A binder for PRTRC system protein C from Marinobacter must recognize an exposed strand edge, where backbone hydrogen-bonding groups lie among threonines and aliphatic side chains, with acidic residues nearby. The chemical problem is to cover the nonpolar surface while repaying the polar groups for the water they lose.

Target sequence: MATITTLTRVFRLGATDLPDPDPDLTPEQVLEAYKEQYPSLRYGKVQEVGIEADTLVYQLVPAELHPNG

Starting minibinder, 77 residues: NNLDERYRVVINPPAPGVLIVRFRAVDGKVRMIAIRLAPGESFSEIDLEAVRRKMRELGASEAMFRNFLRNFRRLLQ

Co-folded model of the target and the binder:
Amino acid sequence: MATITTLTRVFRLGATDLPDPDPDLTPEQVLEAYKEQYPSLRYGKVQEVGIEADTLVYQLVPAELHPNG
Amino acid sequence: NNLDERYRVVINPPAPGVLIVRFRAVDGKVRMIAIRLAPGESFSEIDLEAVRRKMRELGASEAMFRNFLRNFRRLLQ
Repeated sequence: MATITTLTRVFRLGATDLPDPDPDLTPEQVLEAYKEQYPSLRYGKVQEVGIEADTLVYQLVPAELHPNG
Repeated sequence: NNLDERYRVVINPPAPGVLIVRFRAVDGKVRMIAIRLAPGESFSEIDLEAVRRKMRELGASEAMFRNFLRNFRRLLQ
């Protein structure tokens, strides 16, 4: 029997689940909205992880500029 | 009047056996639900009245449920 659950989006950066700033934004637009607050996301990407309990989880994947590179 | 946008219901199938249904509730807030099939179940077998009740609990109008049905039937084709 199918299950029907209410979902919210979260945007996971490392171990932190960031809130959805605007449900009308695509995940890529959410990534862009967070780039000023989290500069490591400037060249990052967003990937859909899946559904965890009542949450649709996206991973924000930073592209870190290596200071020792 | 932006009836198409006001009653728009988007269905996204992110994985086999899963649909995410997104709509703007009558209070203006975007809502989402997930519909997940049990093992061996097909989408043609789901309890559509249960979907209607869940959407209405979250603030969907009857028009939004009808739009869900239209879009859902297209996915089954």

In the starting design, the binder's third strand paired with the target's N-terminal strand, with backbone hydrogen bonds from binder M32, A34 and R36 to target L7, T5 and T3, respectively. All structures were computed, and the consequence of each change was deduced from how favorably the predicted interface was rated, without any measurement.

## Variant M32L

M32L was predicted to be tolerated, and the starting design remained the current lead. Leucine kept this third-strand position's backbone bond to target L7 and its packing on R9, but lost methionine's packing on L7 and T8. Those lost contacts apparently mattered little.

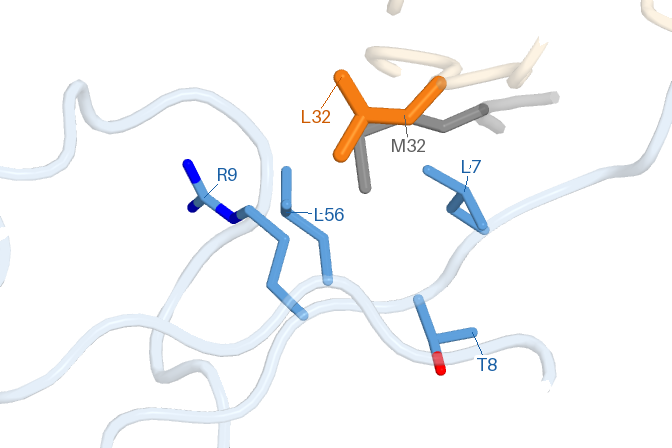
M32L is shown near target L7, T8 and R9, with the old side chain gray, the new one orange and target residues blue. Here and below, any dashes link polar atoms that lie close in one sampled model; a bond that most other predictions lack is treated as absent in the text.

## Variant P14Y

P14Y was predicted to be advantageous and became the current lead. Proline, in the binder's first strand, had only grazed target E48. Tyrosine hydrogen-bonded to E48 and packed against it, I51 and L56. A ring tipped with a hydroxyl plausibly suited this patch, where a carboxylate borders aliphatic side chains.

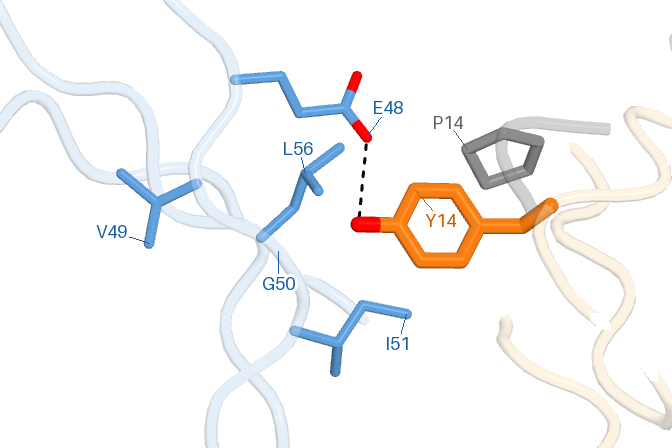
P14Y is shown with target E48, I51 and L56.

## Variant E41S

The loop change E41S was predicted to be tolerated and was not retained. Glutamate had packed on target M1 and A2 and hydrogen-bonded to the A2 backbone, whereas serine bonded to the M1 backbone. Binder A38 gained a backbone bond to M1, and binder M32 reached target L56, perhaps offsetting the losses.

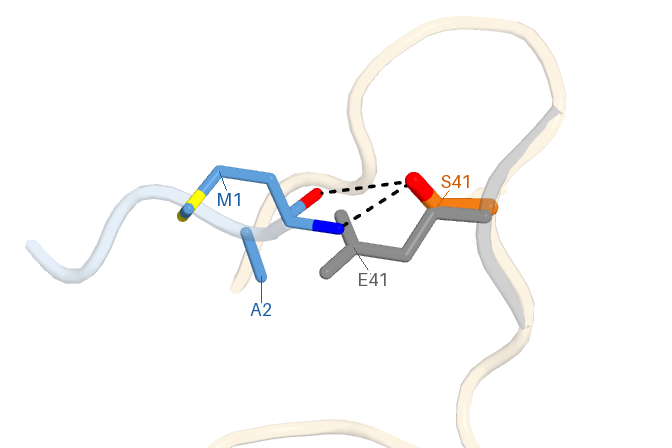
E41S is shown beside target M1 and A2.

## Variant Y14V+R24N

Y14V+R24N was predicted to be severely damaging, so the current lead stood. Valine merely brushed target E48 and I51, and asparagine gave up the salt bridge from the binder's second strand to target D24. Binder R36 also lost hydrogen bonds to target T5 and A53. Both replacements shortened a side chain that had reached the target, but their effects could not be separated here.

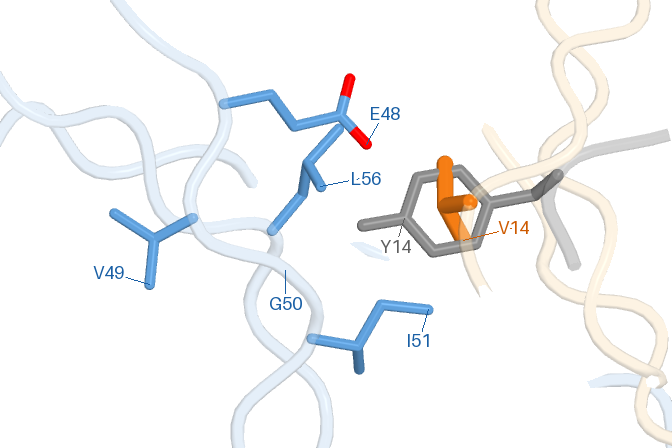
Y14V is shown with target E48, I51 and L56.

## Variant R24L+L37F

Combining R24L+L37F was predicted to be damaging, and neither change was kept. Leucine made no lasting contact in place of the salt bridge to target D24. Phenylalanine, in a binder loop, packed on target A2, which L37 had scarcely reached, while binder A38 lost its packing on target M1. The missing charge pair was a plausible cause, though not an isolated one.

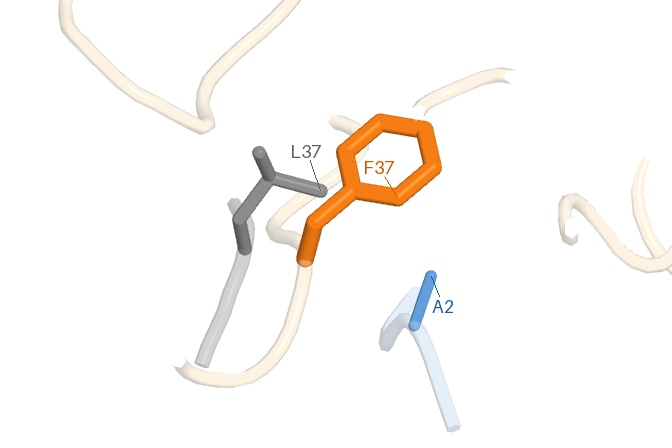
L37F is shown next to target A2.

## Variant R36Y+L37F

R36Y+L37F was predicted to be tolerated, leaving the current lead in place. Arginine had hydrogen-bonded to target T5 and the A53 backbone. Tyrosine instead packed on T3 and T5 and hydrogen-bonded to D54, preserving the backbone bond to T3. Binder F37 again packed on target A2, and binder A38 again lost target M1. Gains and losses seemed to balance.

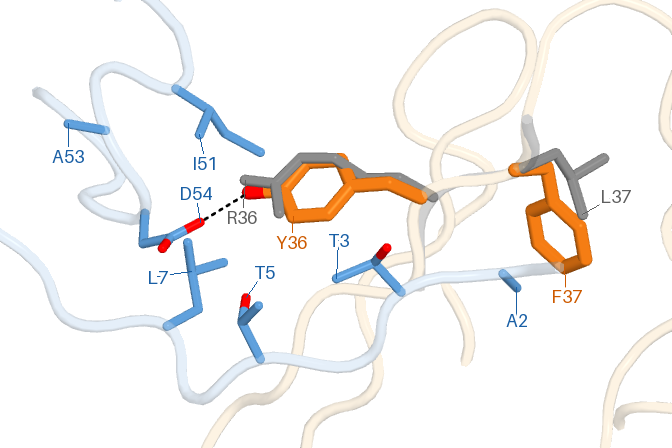
R36Y+L37F is shown with target A2, T3, T5, A53 and D54.

## Variant A38W

A38W was predicted to be tolerated and was set aside. Tryptophan packed on target M1, as alanine had, and added a hydrogen bond to its backbone. Chain ends are often mobile, which may explain why extra bulk in this loop brought no benefit.

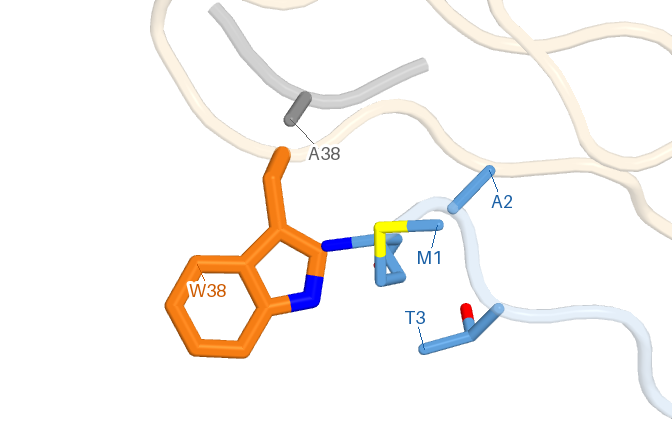
A38W is shown by target M1, A2 and T3.

## Variant M32I+A34E

M32I+A34E was predicted to be highly damaging and was discarded. Both original residues had made backbone bonds to the target strand and packed on its L7, but the variant could not be placed reliably on the target. A carboxylate beside L7 might have been costly to bury, although the branched isoleucine could also have contributed.

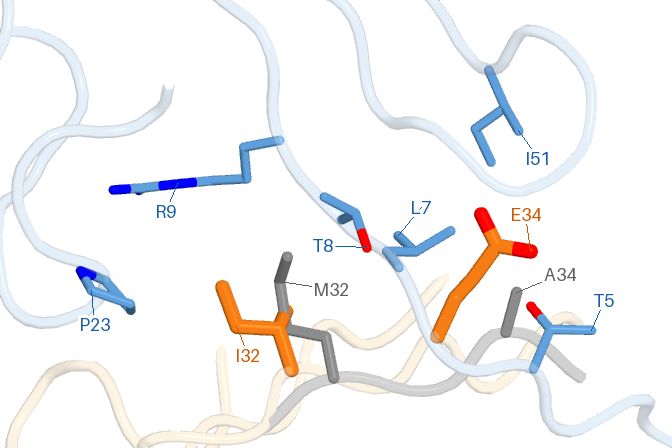
M32I+A34E is shown with target T5, L7, R9 and I51.

## Variant L37M

On its own, L37M was predicted to be tolerated, with no change of lead. Methionine turned leucine's glancing contact with target A2 into packing, but so small a side chain probably offered little surface to bury.

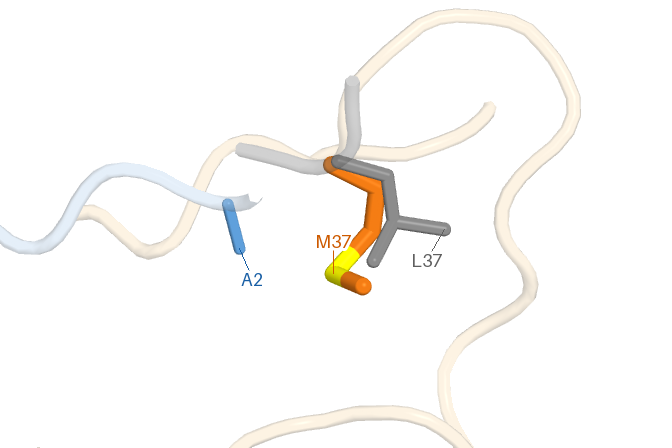
L37M is shown beside target A2.

## Variant I33S+A34L

I33S+A34L was predicted to be advantageous, and both changes entered the current lead. Serine replaced isoleucine's packing on target T5 with a hydrogen bond to its backbone. Leucine kept alanine's backbone bond to T5 and packing on L7, and extended to I51, while binder R36 lost its hydrogen bond to T5. Filling the nonpolar space between target L7 and I51 was an attractive explanation, but neither change was tested alone.

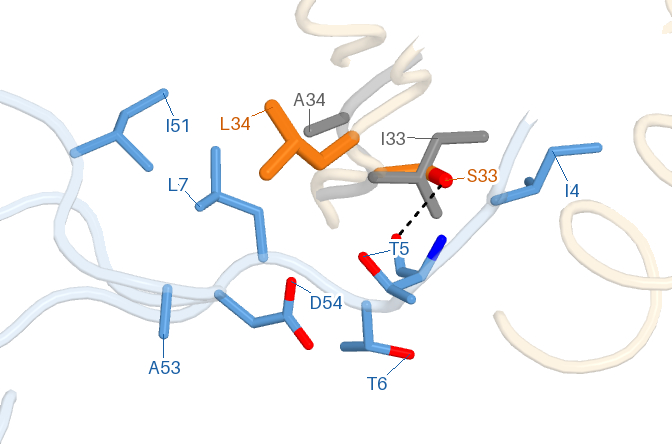
I33S+A34L is shown with target T5, L7 and I51.

## Variant R36Y

Applied alone, R36Y was predicted to be severely damaging, and arginine stayed. In the current lead, R36 formed a salt bridge with target D54 and a hydrogen bond to the A53 backbone. Tyrosine kept only a backbone bond and packing at target T3. Unlike in the earlier, tolerated pairing with L37F, it displaced a salt bridge and made no bond to D54, suggesting that its cost depended on its neighbors.

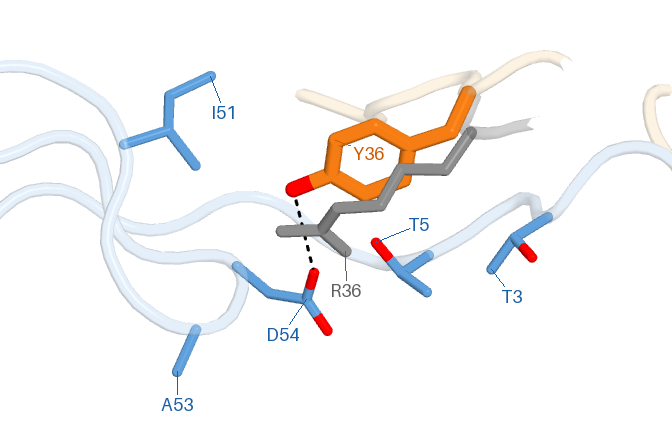
R36Y is shown with target T3, A53 and D54.

## Variant G28S+I35Y

G28S+I35Y was predicted to be strongly damaging and went no further. Binder G28 had lain at the fringe of target D24, and binder I35 had packed on target I4, but the variant yielded no trustworthy arrangement of the complex. Either the loss of glycine's backbone freedom or crowding by tyrosine could have disturbed the third strand.

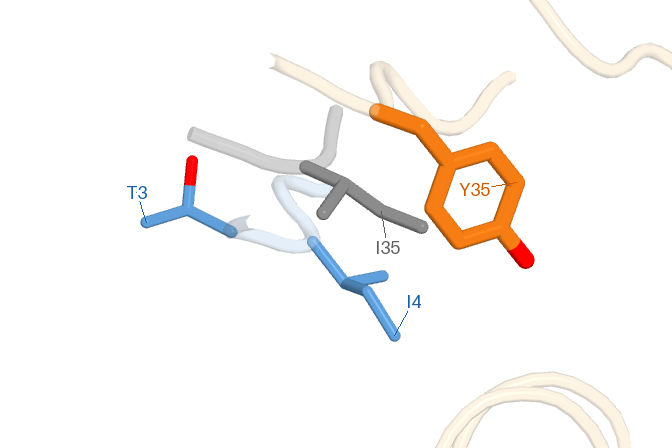
I35Y is shown near target T3 and I4.

## Variant L3N+A63L

L3N+A63L was predicted to be advantageous and became the current lead. Neither binder position, one in the N-terminal loop and the other in the second helix, touched the target consistently before or after. The contacts did not explain the gain, although an effect on the binder's own fold was possible.

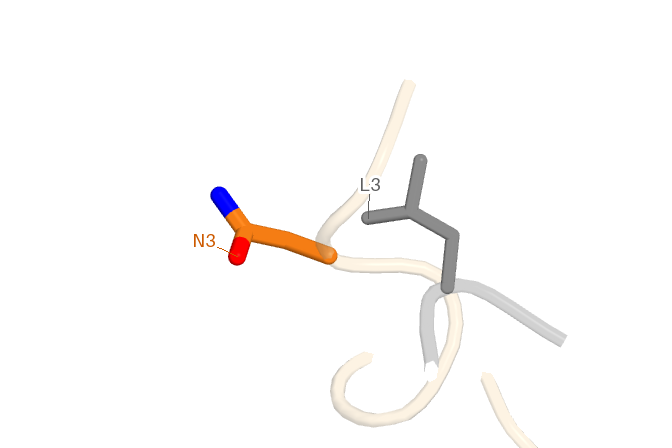
L3N is shown with no target residue near enough to be drawn.

## Variant R24N

R24N by itself was predicted to be highly damaging and was dropped. The short, neutral amide could not replace the salt bridge to target D24. Binder V30 also lost its packing on target P23, and binder Y14 lost its hydrogen bond to target E48 and packing on L56. The charge pair therefore seemed to help position the whole binder, consistent with both earlier variants that removed it.

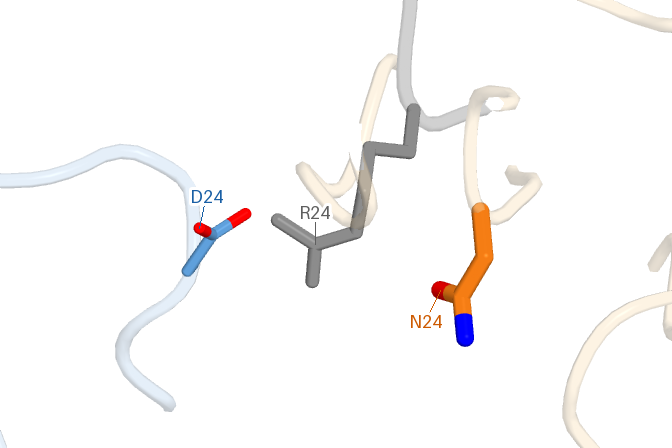
R24N is shown with target D24.

## Variant L34Y+E41D

Together, L34Y+E41D were predicted to be severely damaging, and the current lead was kept. Tyrosine retained leucine's contacts, added packing on target T5 and D54, and hydrogen-bonded to D54. Aspartate contacted target M1 but no longer A2, and binder A38 gained a backbone bond to M1. However, binder Y14 shifted toward target G50 and the I51 backbone, losing its E48 bond and L56 packing, and binder R36 lost its bond to target A53. The ring may have gained contacts by displacing better ones, though aspartate's share was unresolved.

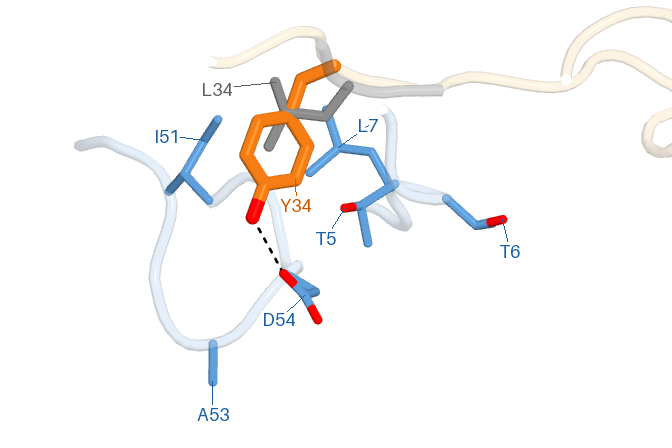
L34Y is shown with target T5, L7, I51 and D54.

## Variant L34F

The single change L34F was predicted to be strongly damaging, so leucine remained. Where leucine had fitted against target L7 and I51, phenylalanine left the binder without a dependable modelled position. Since tyrosine had also fared poorly, the space probably accepted alanine or leucine but was too tight for a rigid ring.

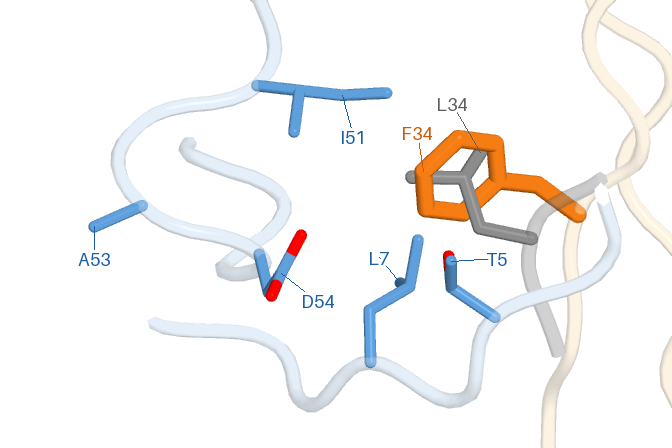
L34F is shown with target T5, L7 and I51.

## What the predictions favor

The best design carried L3N+P14Y+I33S+A34L+A63L. Its interface was modelled with confidence and was predicted to be far better than that of the starting design.

Final sequence: NNNDERYRVVINPYAPGVLIVRFRAVDGKVRMSLIRLAPGESFSEIDLEAVRRKMRELGASELMFRNFLRNFRRLLQ

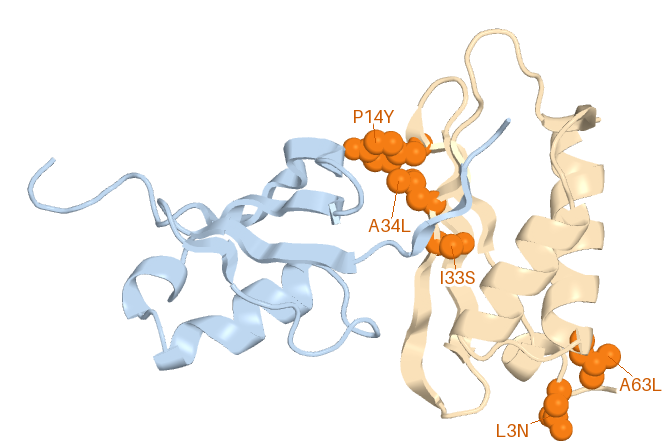
The final complex is shown with the target pale blue, the binder pale orange and side chains that differ from the start as orange spheres.

The predictions favored a binder strand paired to target L7, T5 and T3 through positions 32, 34 and 36. Methionine or leucine served at 32, and leucine at 34, introduced with serine at 33, fitted against target L7 and I51. Tyrosine at binder position 14 joined a hydrogen bond to target E48 with packing on I51 and L56, while arginines at 24 and 36 met target D24 and D54. Binder I35, V51 and K54 covered target I4, though their individual importance was not established.

The modelled changes to avoid were removing R24, replacing R36 once it paired with target D54, and placing an aromatic ring at 34. Glutamate at 34 and tyrosine at 35 were suspect, but appeared only alongside other changes. Binder positions 37, 38 and 41 accepted some substitutions without predicted gain, so the target's N-terminal tip seemed less rewarding than its aliphatic patch and the acidic residues around it.